# Mutating a minibinder against ribonuclease VapC

The target is ribonuclease VapC from an unclassified Candidatus Omnitrophota, possibly one domain of it: MTFLDTNVILRYFVWDDPVKGERARRLFARIHAGRERVMTSVLVVAEVVWVAESQYGYPKVKLIELLQRFLNTPNLEIDRKDLLLAAVNLFELQPIDFIDAYHAVLMQTLGIQQIYSYDTDFDHVAGLRRIEP

The starting design is a 76-residue minibinder: MPKNLTPKQRKVYDKYEKYMGFLQALFDLIPIELGGADADEVDDDELYAAFKRTVKRVMPELTDDEIKTLYEIHRQ

A model of the two together, with the target as the first chain:
């Protein structure tokens, strides 16, 4: 079991370094074939999305296509992958960033309906009530 | 990604070079969705149809000929 870090996924998605990108692609080919098992965290996935959008200007619609398929990769273990997949769907449908989508899904799963936040983006999420301190 | 590209393939590659990472990752990931580990384990017509459908949705400016050429580039 090997941990998969943010920068390897970014090289694969963004391809800003063709040498490292090709090496990452070969790693993912081994994972897809069942020759390696890897794990990562919700934090790594959130960082990949944030960096791709904010640093690379990666279009949201393209990123969603890759994320949906990437998260369904066999031999890739992520704690609470179910929440991540639901977060991708909410991210697609609502004008909120990915980490806010993840937290909205988490709140829904836990039966939590109120959030203290200055971020009005949560006003767009059905079933959540945003309140300020 | 230097390869032996035809002049037509080179022209399309250069035109969409900033999206080659996305297109390569998409090409690599669609077979997983189709139940195979890579392009060689899935039906080529299904892989092409899925690739084309997705590319048309997120890059609607591409012509069908450009999408086919991009598919050929990544299929190599």
């Amino acid at each position: 079991m090997t941990f998969l870090d943010t920068n390897v996924i970014l090289r694969y998605f963004v391809w800003d370094d063709p040498v490292k990108g090709e090496r990452a692609r070969r790693l993912f080919a081994r994972i897809h074939a069942g020759r390696e098992r890897v794990m990562t965290s919700v934090l790594v996935v959130a960082e990949v999305v944030w960096v791709a959008e904010s640093q690379y200007g990666y279009p949201k619609v393209k990123l969603i296509e890759l994320l949906q398929r990437f998260l369904n990769t066999p031999n890739l273990e992520i704690d609470r992958k179910d929440l991540l997949l639901a977060a991708v769907n909410l991210f697609e449908l609502q004008p909120i960033d990915f980490i806010d989508a993840y937290h909205a899904v988490l709140m829904q799963t836990l039966g939590i309906q109120q959030i203290y936040s200055y971020d009005t983006d949560f006003d767009h999420v059905a079933g959540l009530r945003r309140i300020e301190p | 990604m230097p390869k032996n590209l035809t002049p037509k393939q080179r022209k399309v590659y250069d035109k969409y070079e900033k999206y080659m990472g996305f297109l390569q990752a998409l090409f690599d990931l669609i077979p997983i969705e189709l139940g195979g580990a890579d392009a060689d384990e899935v039906d080529d017509d299904e892989l092409y149809a899925a690739f084309k459908r997705t590319v048309k949705r997120v890059m609607p400016e591409l012509t069908d000929d450009e999408i086919k050429t991009l598919y050929e580039i990544h299929r190599q």

The target site is mostly helical. It includes the aromatic residues Tyr12, Phe13, Trp15 and Tyr58, the aliphatic Val61 and Leu66, and the charged Arg25, Lys62, Glu65 and Arg69. The binder meets it with two helices.

Every structure and outcome here is computed, and none is measured. Each mutant is built on the running best and compared with it. Mutations always belong to the binder, and the residues they contact belong to the target.

## 1. T54D

Binder Thr54, in helix 2, rests against target Glu65 and hydrogen-bonds to Arg69. What does aspartate do here?

Predicted affinity decreases sharply, and no reliable complex emerges. Aspartate could pair with Arg69, but repulsion from Glu65 probably outweighs that.

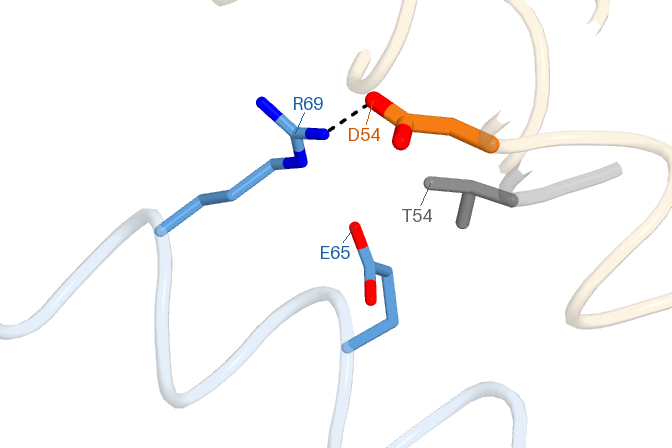
T54D near target Glu65 and Arg69, with the old side chain gray, the new one orange and target residues blue. The close-ups each come from a single predicted structure, whose polar contacts are dashed; the description keeps to bonds found in a majority of the models.

## 2. G21Y

Binder Gly21, in helix 1, only grazes Tyr12, Phe13 and Trp15. How does tyrosine fare beside these aromatics?

It is predicted to be very damaging, leaving the binding mode uncertain. The helix may lie too close to the target to admit a ring.

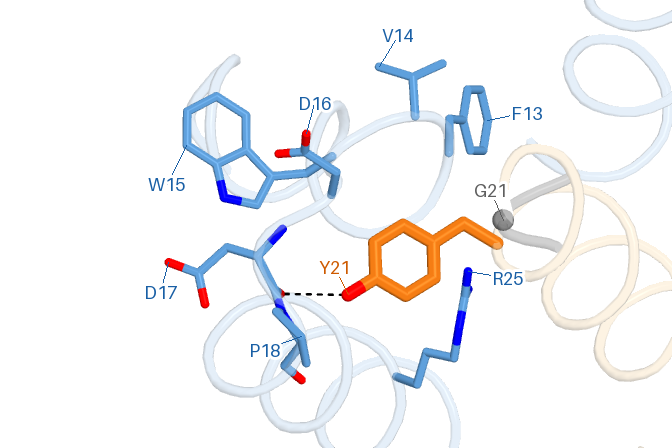
G21Y beside target Phe13, Val14 and Trp15.

## 3. L29D

Binder Leu29, in helix 1, lies against Leu66 and Arg69. What follows from offering that arginine an acid?

The mutant comes out far behind in the prediction, without a dependable pose. Burying a charge beside Leu66 likely costs more than a salt bridge could repay.

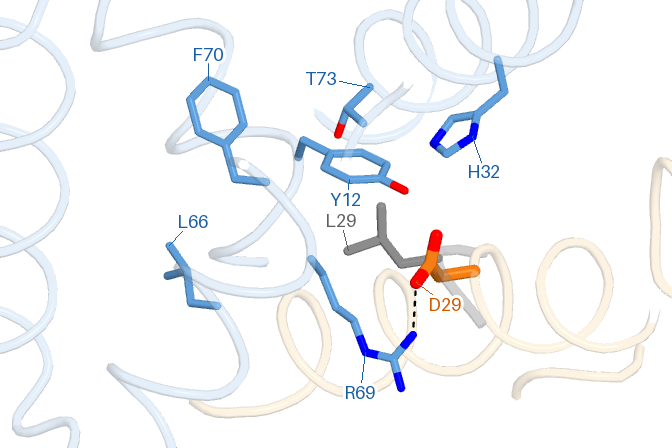
L29D with target Tyr12, Leu66, Arg69 and Phe70.

## 4. A25F

Binder Ala25, in helix 1, touches Tyr12 and Leu66. How does a larger hydrophobic side chain perform?

Predicted affinity decreases steeply, and the binder cannot be placed with confidence. The chemistry suits the neighbors, so bulk is the likely problem.

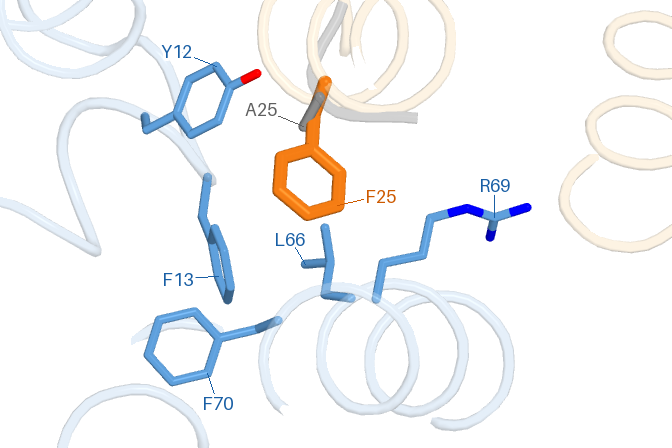
A25F among target Tyr12, Phe13 and Leu66.

## 5. V58I

Binder Val58, in helix 2, nestles against Val61, Lys62 and Glu65. What difference does one more carbon make?

The mutation is predicted to be highly damaging, and no trustworthy pose remains. The fit may be tight, though the contacts do not explain so large an effect.

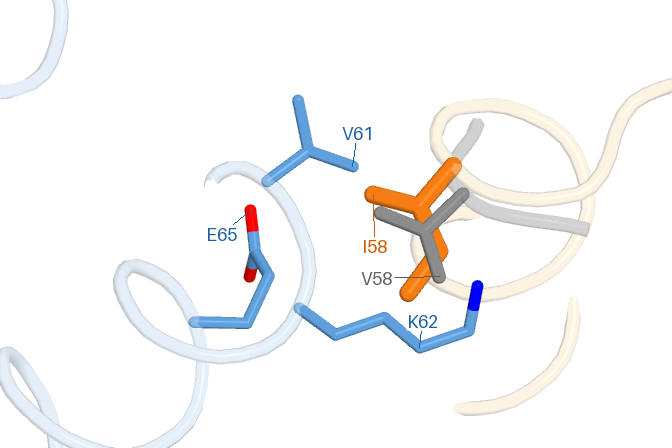
V58I facing target Val61, Lys62 and Glu65.

## 6. L29M

What happens when binder Leu29, against Leu66 and Arg69, becomes methionine?

Predicted affinity increases, making this the running best. Met29 keeps both contacts and reaches Phe70, while binder Asp28 gains packing against Tyr12. A long, flexible side chain plausibly fills this hydrophobic patch better while leaving it free of added charge.

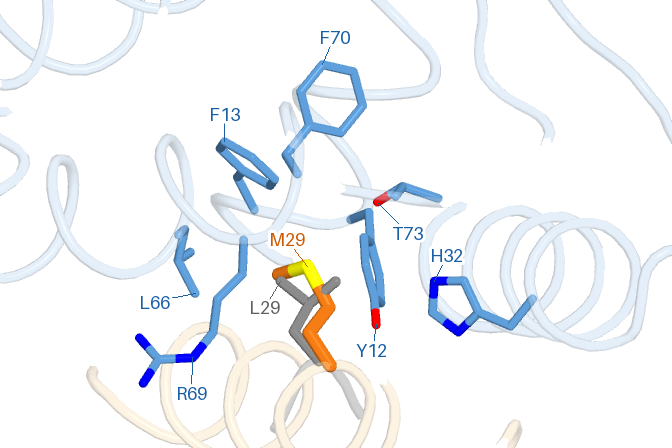
L29M with target Leu66, Arg69 and Phe70.

## 7. F22W and A25F

Binder Phe22, in helix 1, contacts Tyr58, Lys62 and Leu66, and Ala25 sits by Tyr12 and Leu66. What comes of enlarging both?

The pair comes out behind in the prediction. Trp22 adds Glu65 and hydrogen bonds to the backbones of Phe13 and Lys62, and Phe25 adds Phe13 and Arg69. However, binder Met29 loses Leu66, Leu26 loses Arg69, and Asp28 loses its packing on Tyr12. The rings may be displacing useful neighbors.

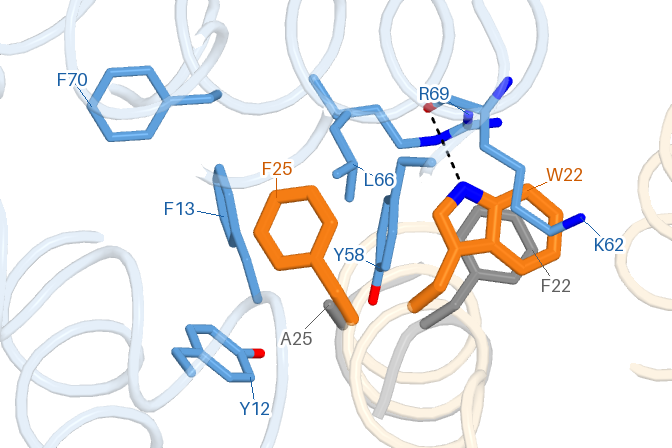
F22W and A25F with target Phe13, Tyr58, Lys62 and Leu66.

## 8. L26I and D28N

In binder helix 1, Leu26 leans on Arg69, while Asp28 hydrogen-bonds to Tyr12 and forms a salt bridge with Arg25. How do these two mutations fare together?

They come out far ahead in the prediction and become the running best. Ile26 makes only glancing contacts, and Asn28 gives up both polar bonds to rest against Trp15 and Arg25. Binder Gln24 moves from Arg25 to Trp15, and Ala25 leaves Tyr12 and Leu66. Binder Phe22 gains Glu65 and a backbone hydrogen bond with Tyr58. The helix seems to settle into a better position, though neither mutation can be credited alone.

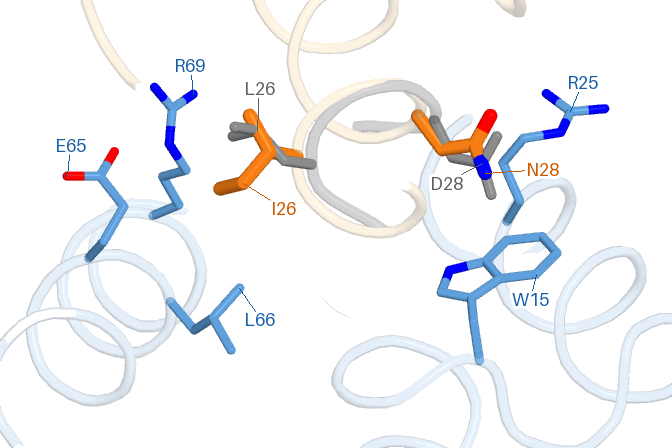
L26I and D28N near target Trp15, Arg25 and Arg69, with the old binder laid onto the new pose.

## 9. F22N and R57I

Binder Phe22 now contacts Tyr58, Lys62, Glu65 and Leu66. Binder Arg57, in helix 2, pairs with Glu65 but lies near the like-charged Arg69. What is the effect of replacing both?

Predicted affinity decreases greatly, with no credible complex. Losing the ring's broad packing, the salt bridge or both could be responsible.

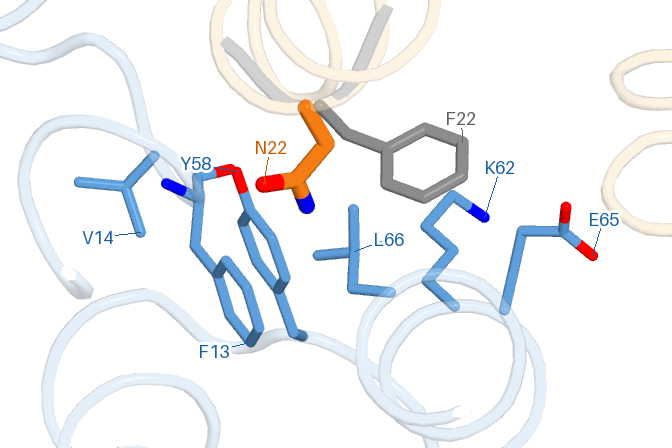
F22N near target Tyr58, Lys62 and Leu66, with the mutant laid onto the earlier design's pose.

## 10. Y19D

Binder Tyr19, in helix 1, lies along Lys62. How does an acid compare with the ring?

Aspartate is predicted to be advantageous, and this mutant becomes the running best. Asp19 forms a salt bridge with Lys62, binder Ile26 picks up Arg69, and binder Met59 lets go of Lys62. Pairing with the lysine's charge appears to be worth more than lying along it.

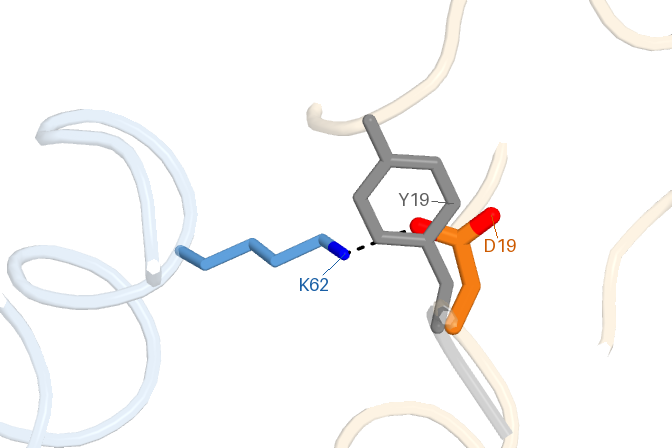
Y19D beside target Lys62.

## 11. D38E

Binder Asp38, in a loop, hardly reaches Arg25. What does a longer acid do?

It is predicted to be tolerated, with no real gain, and is not kept. Glu38 stays at the fringe of Arg25, which probably explains the indifference.

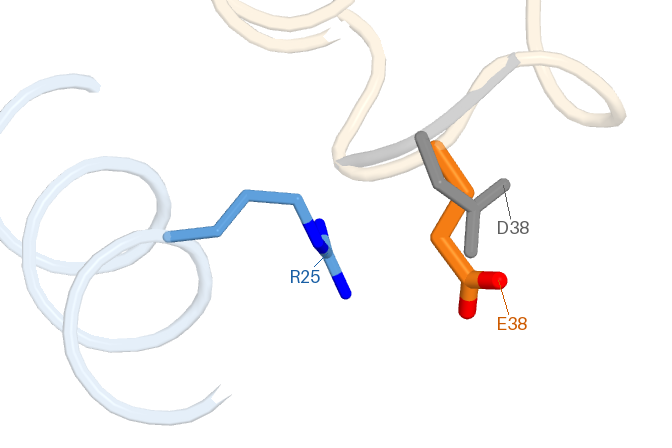
D38E near target Arg25.

## 12. E33F

Binder Glu33, in helix 1, both lies against Arg69 and forms a salt bridge with it. How does phenylalanine compare?

Predicted affinity decreases. Phe33 contacts His32, Arg69 and Asn72, but this wider packing apparently fails to make up for the lost charge pair.

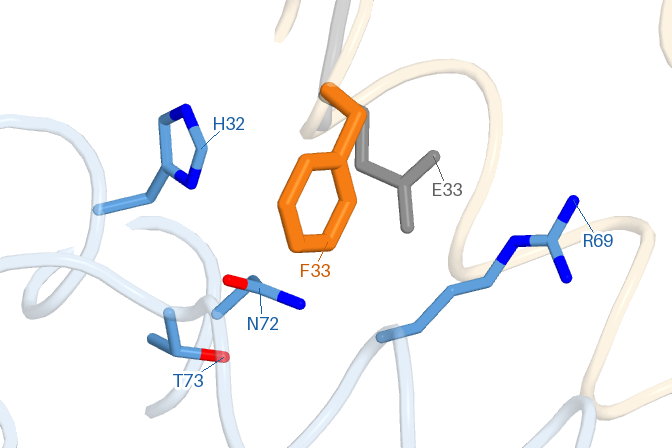
E33F with target His32, Arg69 and Asn72.

## 13. M1Y

Binder Met1, at the N-terminus, has no lasting contact with the target. What changes with tyrosine?

The mutant comes out about level in the prediction, and the running best stands. Tyr1 likewise finds no steady partner.

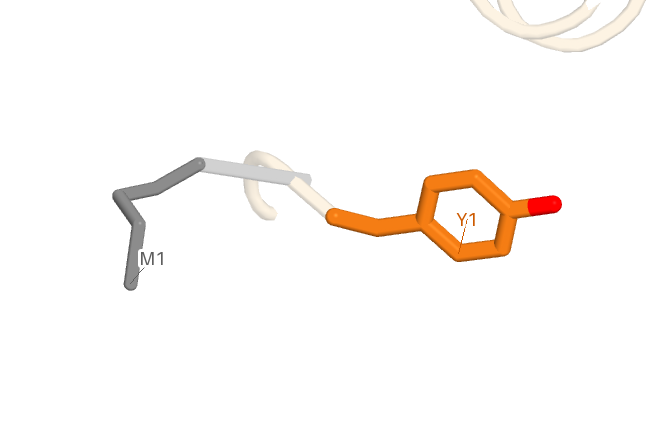
M1Y, with the old binder laid onto the new pose and no target residue close enough to draw.

## 14. E33D

What if binder Glu33, the partner of Arg69, keeps its charge but is shortened?

This mutant falls behind in the prediction. Asp33 retains the salt bridge but loses the packing. Binder Ile26 trades Arg69 for Leu66, and binder Ile32 loses Phe28 and Ala29. Reach seems to matter as well as charge, perhaps because a shorter acid shifts the helix.

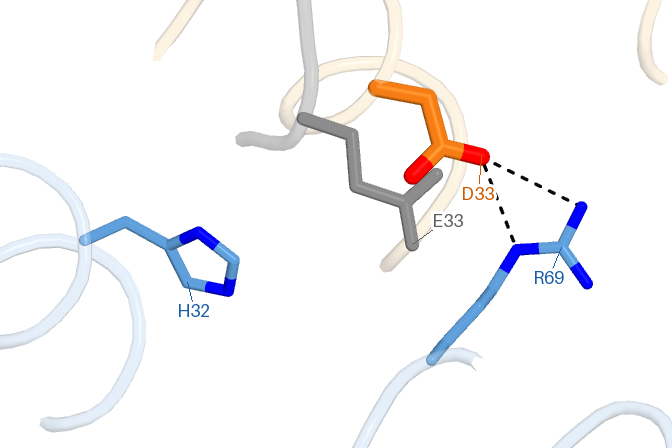
E33D with target His32 and Arg69.

## 15. I30E and E33W

Binder Ile30, in helix 1, now just brushes Arg69, while Glu33 pairs with it. What results from an acid at 30 and tryptophan at 33?

Predicted affinity is essentially unchanged, and the pair is not adopted. Glu30 takes over the salt bridge, and Trp33 spreads across His32, Arg69, Asn72 and Thr73. This suggests that the arginine's acidic partner can come from another position.

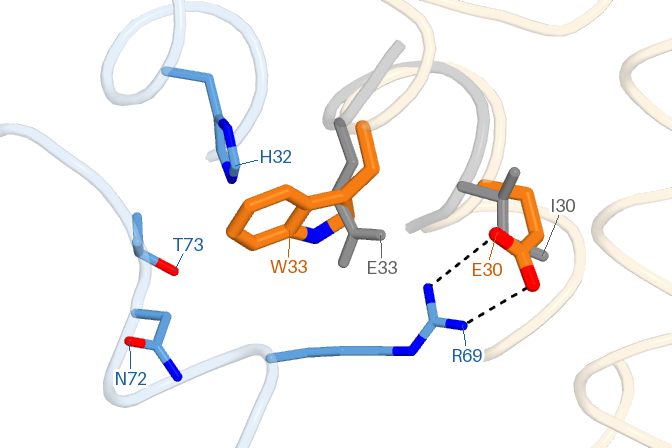
I30E and E33W with target His32, Arg69, Asn72 and Thr73.

## 16. N28D and M29L

Binder Asn28 touches Trp15 and Arg25, and Met29 now spans Tyr12, Phe13, Leu66 and Arg69. What happens when both revert to their starting residues?

The reversal is predicted to be severely damaging. Asp28 recovers its bonds to Tyr12 and Arg25, but Leu29 holds only Arg69, and binder Phe22 loses Tyr58 and Glu65. The restored polar bonds seem a poor exchange for that packing, although the two mutations cannot be separated here.

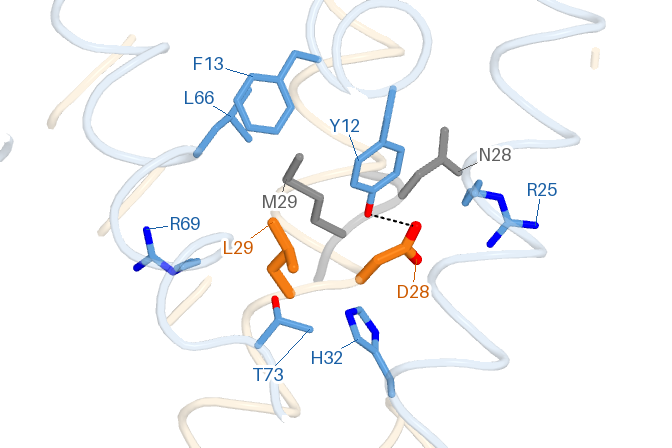
N28D and M29L with target Tyr12, Arg25, Leu66 and Arg69.

## 17. F22Y and A25M

Binder Phe22 sits among Tyr58, Lys62, Glu65 and Leu66, and Ala25 now touches Phe13. How do an added hydroxyl and a longer, flexible side chain fare?

The mutant comes out far behind in the prediction. Tyr22 hydrogen-bonds to the Lys62 backbone but loses Glu65 and the backbone bond with Tyr58. Met25 reaches Leu66, while binder Met29 loses it and Ile26 loses Arg69. As in mutant 7, crowding is a plausible cause.

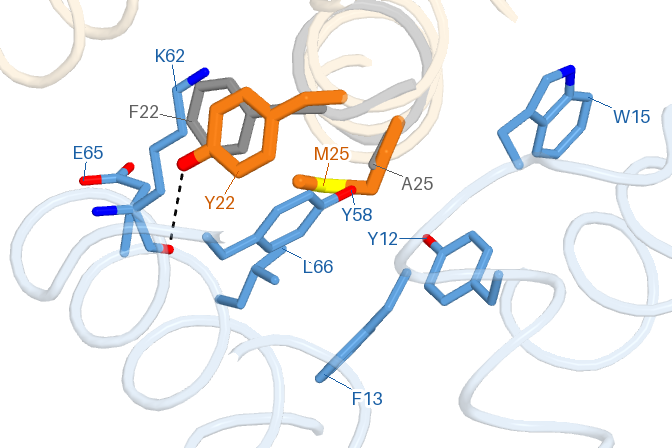
F22Y and A25M with target Phe13, Tyr58, Lys62 and Leu66.

## 18. E33V and D38Y

Binder Glu33 pairs with Arg69, and Asp38 sits at the edge of Arg25. What follows when both acids are replaced?

Predicted affinity decreases. Tyr38 lies against Arg25 and hydrogen-bonds to it, but Val33 only skims His32, and binder Ile26 loses Arg69. The missing charge pair is the likelier cause, given E33F, though Tyr38 is never tested alone.

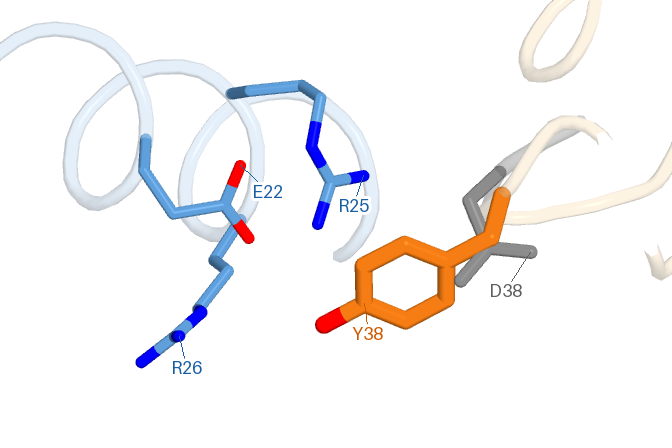
D38Y near target Glu22, Arg25 and Arg26.

## The final design

The overall best is mutant 10, carrying Y19D, L26I, D28N and L29M: MPKNLTPKQRKVYDKYEKDMGFLQAIFNMIPIELGGADADEVDDDELYAAFKRTVKRVMPELTDDEIKTLYEIHRQ

It comes out far ahead of the starting design in the prediction, with a confidently modelled interface.

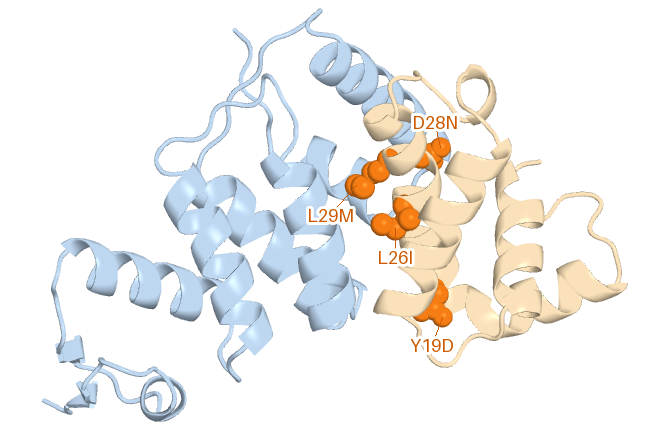
The final complex, with the target pale blue, the binder pale orange and the side chains that differ from the start as orange spheres.

## What this target wants

The predictions favor a hydrophobic center on binder helix 1. Phe22 covers target Tyr58, Lys62 and Leu66, and a flexible Met29 spans Tyr12, Phe13, Leu66 and Arg69. Small residues are preferred at binder positions 21 and 25. Ile26 and a neutral Asn28 are favored as a pair.

Around this center, the predictions favor acids facing the target's basic residues: Asp19 for Lys62 and Glu33 for Arg69, with Glu30 plus Trp33 an even alternative. On binder helix 2, they support keeping a neutral Thr54 and a compact Val58. Arg57 pairs with target Glu65, though its own contribution is not isolated.

The changes to avoid, by these predictions, are aspartate at binder position 29 or 54, added bulk at 21, 25 or 58, and a shorter acid at 33. Every mutant that replaces Phe22 also falls behind, although each carries a second mutation.